# Nanobody mutations against a thioredoxin domain-containing protein

The target was a thioredoxin domain-containing protein from Euteleostomi, the bony vertebrates, and the sequence used may represent one domain of it.

Target sequence: MVGVKVIGNDSEFQPELTSAGSRLAVVKFTMAGCRPCVRISPAFNMLSNKYPHVVFLEVDVHVCQATAAANNISATPTFLFFRNKVRIDQYQGADASGLEEKIKQHFKKNYYCFHCLTLILLTKLT

Starting nanobody sequence: QVQLQESGGGLEQPGGSLRLSCATSGVTGRIPEQGWYRQAPGKQRELVATFLSDGTTNYADFVEGRFTISRDNAKNTVYLQMNGLRPEDTAVYYCHAAIEDEDDWVDVLYWGQGTQVTVSS

Here is the predicted structure of the unmutated complex.
């Protein structure tokens, strides 16, 4: 079972993005005392199981102050989307269906770009 | 419009004391978290202390028991009592608040303009 990985300090964030590589990484920025952050947590955990090839990370804006500042976090919960260490999208707020729509969008876009990659893979496997 | 106004900064000698205040106005929602950050020249902003709406307080390790955060619940005002000041405490101190938005979908993060604290002999 793939779960949400909690980032314990600023030095852990970039290595986790590196480890995610070409996989979609969804990063939840949260804060202690944030009721909407608590409200969306069960859905975020469920999504981490539904999409096991997507990396799900959680970052507390006080624990990881430099990371939050570098990513211009102005509200919680904020969800940032990364691929190949590059921020490709964001979603803000405690709305599980909107969050999943974003995940699907970036999952599906990756498959549209795979027309060339699928051809390359087929030629290498044969 | 939400406004955070800091006051109480100034120049002190090592071992001295200052009390910072932050008045929060224009709030229409709950205030789950208030606190203080500081930024010295050429450094990144760092947490000093937080006060959660349930009364929980947190302090950065460098505070070492010298600072106390408190809140006047009637006025939405937080204070930072700074004792045993050291030259390394020299920084701009920023008030911070997280305030629930009207739809309760996010907590919006607000910053004050900052107040200078200078500790030198």
């Amino acid at each position: 079972m793939v779960g949400v990985k909690v980032i314990g300090n600023d030095s852990e964030f970039q290595p986790e993005l590196t480890s995610a590589g070409s996989r979609l990484a969804v990063v939840k920025f949260t804060m202690a005392g944030c009721r909407p952050c608590v409200r969306i947590s069960p859905a975020f955990n469920m999504l981490s199981n539904k999409y096991p090839h997507v990396v799900f990370l959680e970052v507390d804006v006080h624990v990881c102050q430099a990371t939050a500042a570098a990513n211009n976090i102005s509200a919680t919960p904020t969800f940032l989307f990364f691929r190949n260490k590059v921020r490709i999208d964001q979603y803000q707020g405690a709305d599980a269906s909107g969050l999943e729509e974003k995940i699907k969008q970036h999952f599906k876009k990756n498959y549209y770009c795979f027309h060339c990659l699928t051809l390359i893979l087929l030629t290498k496997l044969t | 419009q939400v406004q955070l106004q800091e006051s109480g900064g100034g120049l002190e000698q090592p071992g001295g004391s200052l009390r910072l205040s932050c008045a929060t106005s224009g709030v229409t929602g709950r205030i789950p978290e208030q606190g203080w950050y500081r930024q010295a020249p050429g450094k990144q902003r760092e947490l000093v202390a937080t006060f959660l709406s349930d009364g929980t307080t947190n302090y950065a390790d460098f505070v070492e028991g010298r600072f106390t955060i408190s809140r006047d619940n009637a006025k939405n005002t937080v204070y930072l009592q700074m004792n045993g000041l050291r030259p390394e405490d020299t920084a701009v101190y920023y008030c911070h608040a997280a305030i629930e938005d009207e739809d309760d979908w996010v907590d919006v993060l607000y910053w004050g303009q900052g107040t200078q604290v200078t500790v030198s002999s």

The site on the target was formed mostly by loops: Met31 to Cys34, Val61 and His62, Ile73 to Pro77, and Gly93 to Asp95. Helices contributed Arg35, Pro36, Arg39, Gln65 and Ala66, and a strand contributed Gln92.

None of these nanobodies was made or assayed, so all structures and binding effects are predictions. Numbering runs sequentially along each chain and follows no antibody scheme. Each candidate was a mutant of the current lead, initially the starting nanobody, and was compared with it.

## W105Q

With W105Q in CDR3, the candidate was expected to be a stronger binder, and it became the current lead. Trp105 had rested against target Ala94 and Asp95 while making a main-chain hydrogen bond with Ala94. Glutamine kept that bond and traded the packing for a side-chain hydrogen bond to the Ala94 backbone. A flexible polar side chain may suit this loop better than a bulky ring.

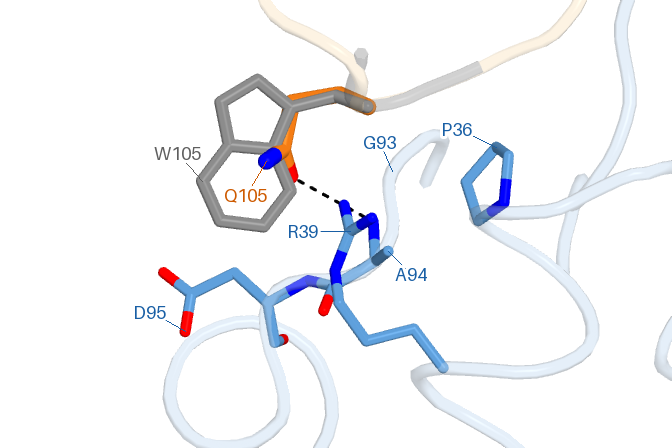
W105Q near target Gly93, Ala94 and Asp95, with the old side chain in gray, the new one in orange and target residues in blue. Only one of the repeated predictions is pictured each time, with dashes for its possible hydrogen bonds; the text counts only contacts that most of the models share.

## R30F

R30F, in CDR1, made no appreciable difference to predicted binding and was not kept. Arg30 had lain against target Arg35, putting two positive charges close together, and phenylalanine kept the contact without the repulsion. Elsewhere, nanobody Glu100 gained contact with target Pro36 while Asp107 lost it, and nanobody Asp104 lost its salt bridge to target Arg39. These changes may have offset one another.

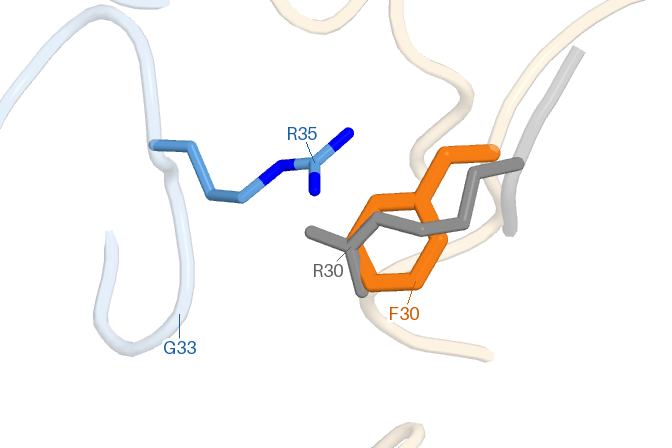
R30F beside target Gly33 and Arg35.

## R30K

The R30K candidate was expected to bind about as well as the current lead, which stayed in place. Lysine left a positive charge near target Arg35 and no longer packed against it. The arginine's packing therefore seemed to have contributed little.

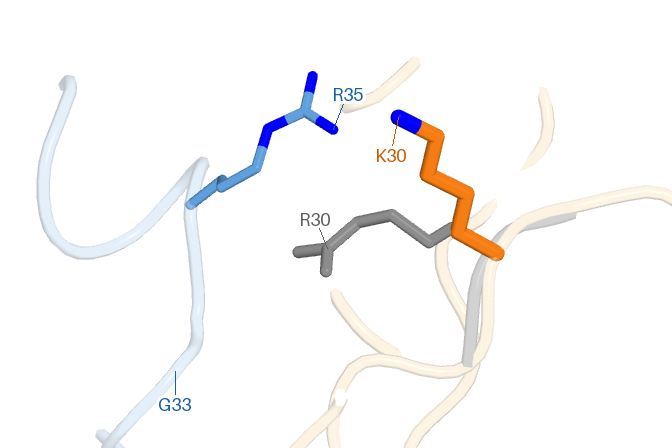
R30K with target Gly33 and Arg35.

## R30F + P32G

Combining R30F and P32G in CDR1 gave what was expected to be a stronger binder, and both mutations entered the current lead. Phe30 again lay against target Arg35 without a charge conflict. Position 32 only grazed target Gly33, whether as proline or glycine. Nanobody Glu100 again replaced Asp107 against target Pro36, but this time the Asp104 salt bridge was not lost.

Since R30F alone had been neutral, P32G made the difference, at least alongside Phe30. Glycine may have allowed a loop conformation that proline's ring ruled out.

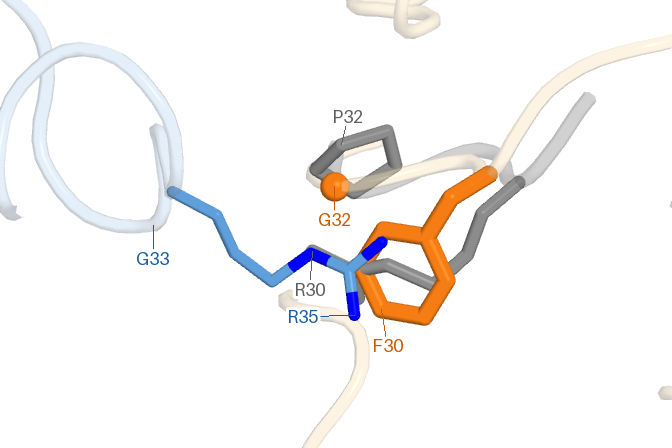
R30F + P32G near target Gly33 and Arg35.

## Q105Y + D107L

A weaker binder was expected from Q105Y + D107L, so this CDR3 pair was dropped. Tyr105 kept the main-chain bond with target Ala94 but lost glutamine's side-chain bond. Leu107 preserved the aspartate's contact with target Cys34 and its main-chain bond with Thr76, and also reached Met31. The added hydrophobic contact brought no net benefit, although the cost could not be assigned to either mutation.

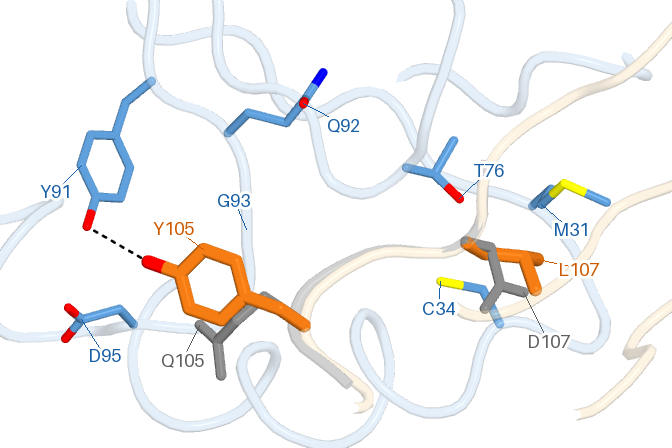
Q105Y + D107L among target Met31, Cys34, Thr76, Tyr91, Gln92, Gly93 and Asp95.

## V108I

Predicted binding was essentially unchanged by V108I, and the current lead kept its valine. Both side chains at this CDR3 position only brushed target Ser74 and Ala75. Isoleucine is β-branched like valine, so it probably preserved the loop's shape while its extra carbon found nothing to pack against.

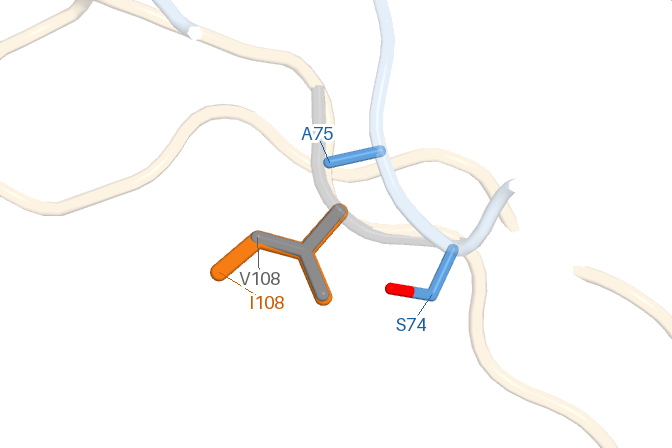
V108I next to target Ser74 and Ala75.

## G32P + V108P

The candidate carrying G32P + V108P was expected to be a much weaker binder and was discarded. Both positions remained at the margin of the interface, 32 near target Gly33 and 108 near Ser74 and Ala75. However, nanobody Leu109 lost contact with target Met31, and Asp107 replaced Glu100 against target Pro36.

G32P undid the earlier gain, but the size of the drop suggested a further cost from Pro108. Proline restricts the backbone, and here it sat between two residues that made main-chain bonds to the target.

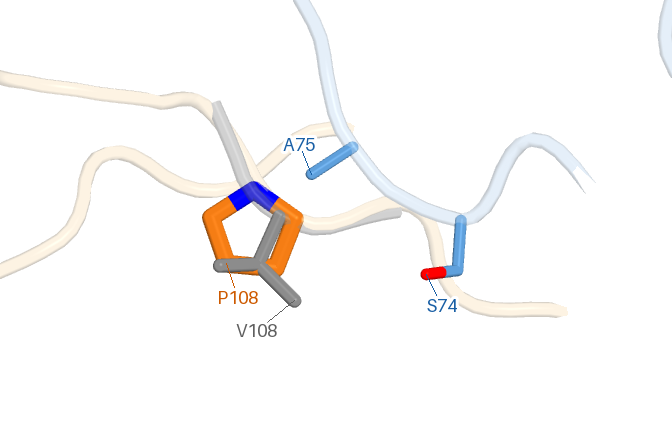
V108P beside target Ser74 and Ala75.

## Q105R

Q105R yielded a candidate expected to be neither a stronger nor a weaker binder, and it was not adopted. Arginine retained the main-chain bond with target Ala94 but lacked glutamine's side-chain bond. That second bond thus appeared dispensable, and the advantage over tryptophan may have come from the flexible, polar character that both residues share.

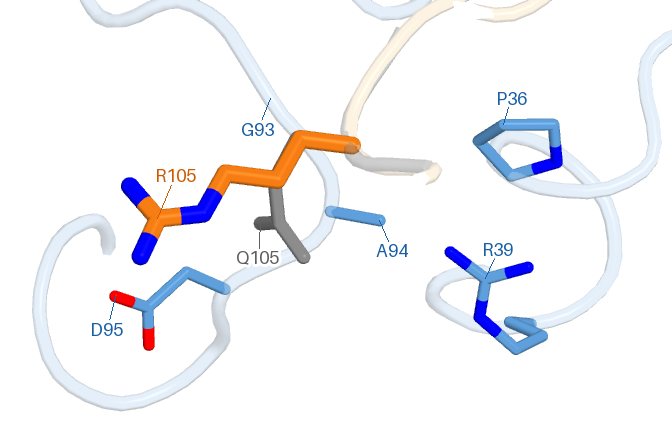
Q105R with target Pro36, Arg39, Gly93, Ala94 and Asp95.

## L109E

L109E, in CDR3, was expected to make the nanobody a far weaker binder and was rejected. Leu109 had packed against target Met31 and Ser74 and made a main-chain bond with Ser74. With glutamate, the nanobody was modelled in a different pose. Glu109 formed a salt bridge with target Arg35 and a hydrogen bond to its backbone, touched Pro36, and made a main-chain bond with Thr76.

A charge was probably poorly tolerated against the nonpolar Met31, and the new polar contacts did not compensate for losing the original arrangement.

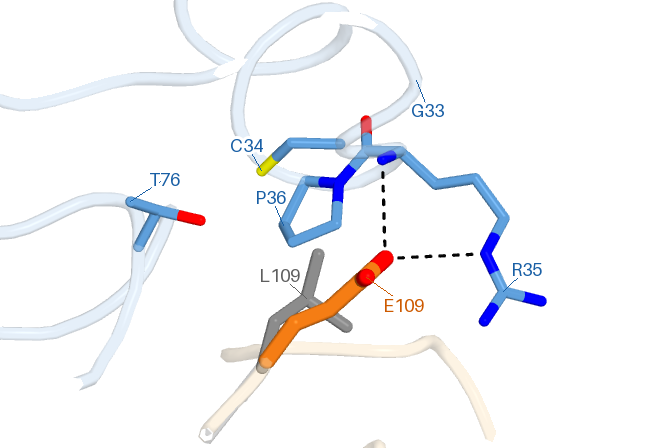
L109E near target Gly33, Cys34, Arg35, Pro36 and Thr76, with the old binder laid onto the new pose.

## F30W

With F30W, expected binding stayed about level, and Phe30 was retained. Tryptophan lay against target Arg35 just as phenylalanine had, and nanobody Thr50 picked up a contact with target His62. Either aromatic ring can pack against an arginine, and the larger one offered no evident advantage.

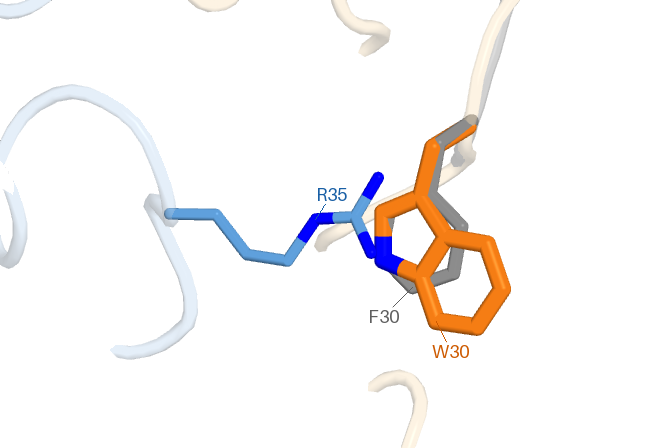
F30W against target Arg35.

## V108G

A much weaker binder was expected after V108G, which was not carried forward. Valine had made only glancing contact with target Ser74 and Ala75, whereas glycine lay loosely near Pro36, Thr76 and Pro77. So little direct contact was at stake that the likelier cause was a loss of CDR3 shape or register. A β-branched residue favors an extended backbone, which glycine leaves free to move.

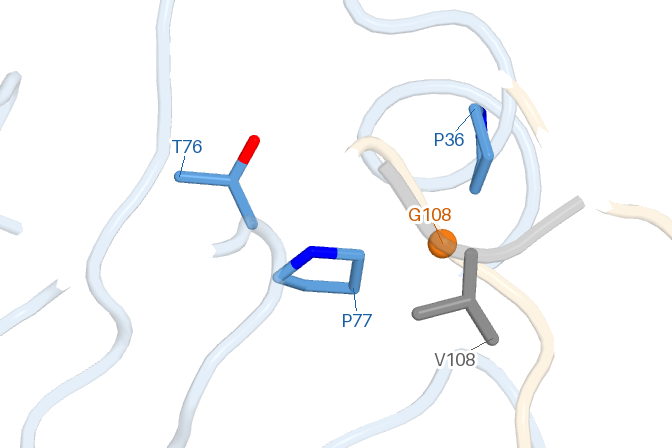
V108G near target Pro36, Thr76 and Pro77, with the old binder laid onto the new pose.

## G32K

The G32K candidate was also expected to be a far weaker binder, leaving Gly32 in the current lead. Lysine made a hydrogen bond to the backbone of target Gly33, which glycine had only skimmed. Its neighbors suffered, however: nanobody Phe30 lost its packing on target Arg35, and nanobody Glu33 lost its packing on target Met31 and His62.

New contacts from nanobody Gln44 to target Ala66 and from nanobody Asp107 to target Met31 did not make up for this. As with proline, replacing glycine seemed to deny CDR1 a favorable conformation.

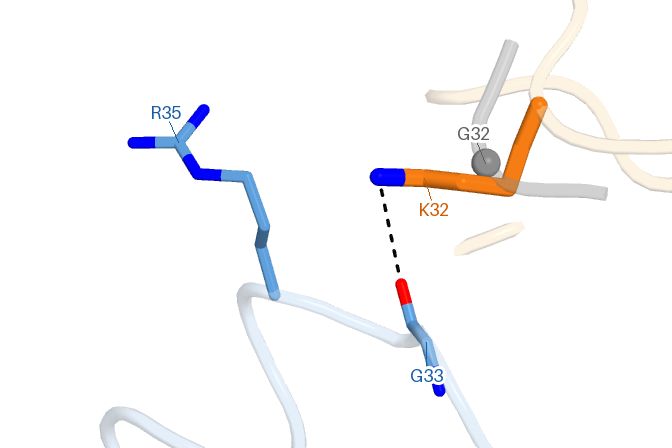
G32K beside target Gly33 and Arg35.

## Q105G + L109Y

Together, Q105G and L109Y were expected to give a weaker binder, and neither was kept. Gly105 held only the main-chain bond with target Ala94. Tyr109 preserved leucine's contacts and extended to target Val61.

Nanobody Glu100 gained a salt bridge with target Arg39, and Asp107 regained contact with Pro36. Meanwhile, nanobody Tyr37 lost its packing on target Gln65, and Asp104 lost a backbone hydrogen bond involving Arg39. A looser loop or an oversized ring could have caused these shifts, but the two effects were not separated.

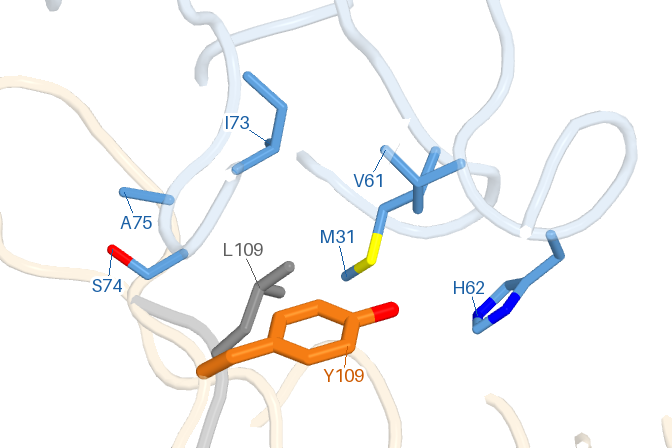
L109Y among target Met31, Val61, His62, Ile73, Ser74 and Ala75.

## L109I

The L109I candidate was expected to be a stronger binder and took over as the current lead. Like leucine, isoleucine packed against target Met31 and Ser74 and made the main-chain bond with Ser74, so the contacts alone did not explain the gain. Its β-branching may have steadied the extended backbone or fitted the nonpolar surface more closely.

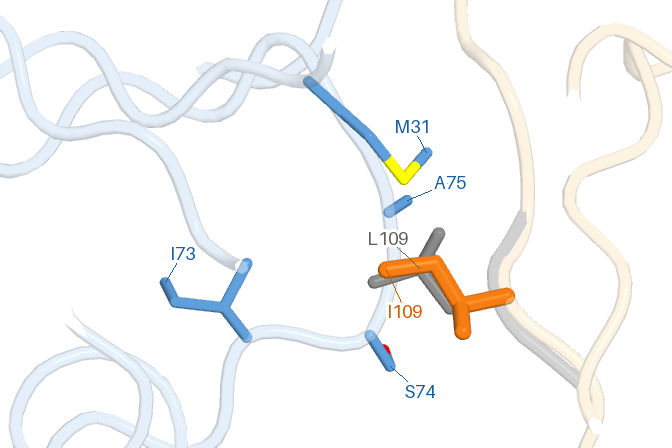
L109I with target Met31, Ile73, Ser74 and Ala75.

## F30W with Ile109

Repeating F30W on the lead that carried Ile109 left expected binding much the same, and phenylalanine stayed. Both rings again packed against target Arg35, supporting the view that ring size mattered little there.

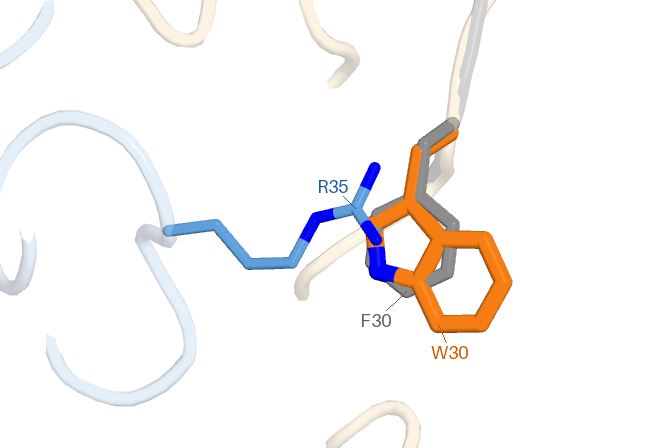
F30W next to target Arg35.

## E33Y + D107M

E33Y in CDR1 plus D107M in CDR3 produced what was expected to be a much weaker binder, and the pair was set aside. Tyr33 still packed against target Met31 and His62 but lost glutamate's hydrogen bond to His62. Nanobody His96 also lost contact with that histidine. Met107 kept the aspartate's interactions with target Cys34 and Thr76 and added contact with Pro36.

Disruption around His62 was a plausible cause, though removing the aspartate could also have contributed.

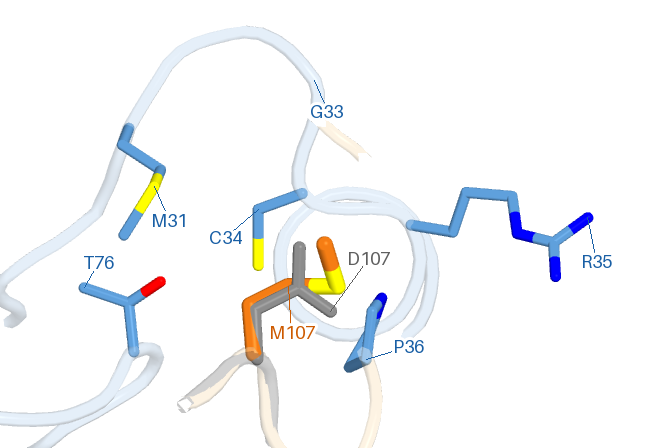
D107M among target Met31, Gly33, Cys34, Arg35, Pro36 and Thr76.

## T50S + I109M

The nanobody with T50S in CDR2 and I109M in CDR3 was expected to be a weaker binder and did not replace the current lead. Thr50 had packed against target His62, while the smaller serine made no consistent target contact. Met109 kept the interactions with target Ser74 but no longer packed against Met31.

Nanobody Glu33 and His96 also lost their contacts with target His62, including the Glu33 hydrogen bond. Two neighboring patches thus loosened at once, and neither mutation could be blamed alone.

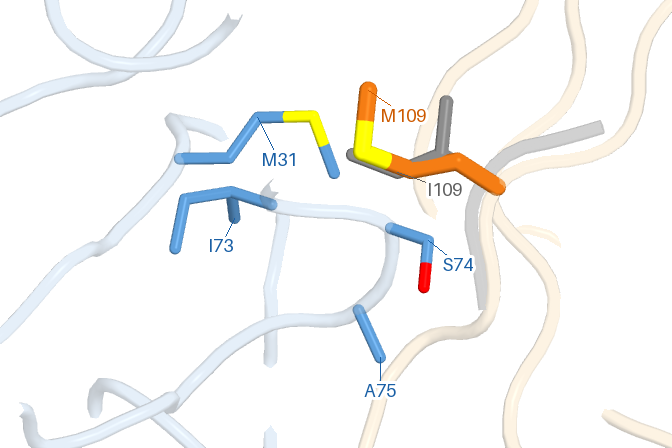
I109M beside target Met31, Ile73, Ser74 and Ala75.

## R30F + P32G + W105Q + L109I

The best design overall carried these four mutations. It was expected to be a much stronger binder than the starting nanobody, and its interface was predicted with confidence.

Final nanobody sequence: QVQLQESGGGLEQPGGSLRLSCATSGVTGFIGEQGWYRQAPGKQRELVATFLSDGTTNYADFVEGRFTISRDNAKNTVYLQMNGLRPEDTAVYYCHAAIEDEDDQVDVIYWGQGTQVTVSS

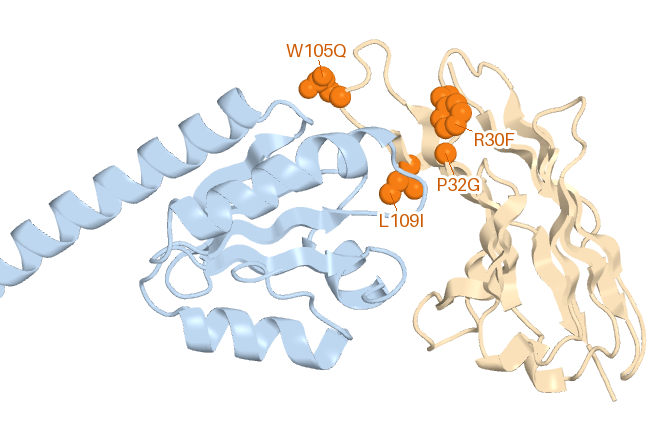
The whole final complex, with the target in pale blue, the nanobody in pale orange and the side chains that differ from the start as orange spheres.

## What the predictions favored at this site

The predictions favored a CDR3 that lay along the target's loops, with main-chain bonds from position 105 to target Ala94, 107 to Thr76 and 109 to Ser74. Between them, nanobody Val106 packed against target Ala75, Thr76 and Gln92. Position 105 did best with a flexible polar residue, glutamine or arginine. Position 108 favored valine or isoleucine despite its slight contact, and position 109 favored a branched hydrophobic residue against target Met31, with isoleucine ahead of leucine.

Target His62 formed a second center, hydrogen bonded by nanobody Glu33 and Tyr37 and surrounded by Leu47, Thr50 and His96. Every candidate that lost contacts there was expected to be a weaker binder. Near target Arg35, the preferred arrangement was glycine at nanobody position 32 with phenylalanine or tryptophan at 30, while nanobody Glu100 supplied a salt bridge.

The predictions argued against proline or lysine at position 32, glycine and probably proline at 108, and glutamate at 109. Hydrophobic replacements for Asp107, and tyrosine or methionine at 109, appeared only in unfavorable pairs, so their individual effects remained uncertain. Extra contacts did not improve predicted binding when they came with a shifted pose or the loss of neighboring interactions.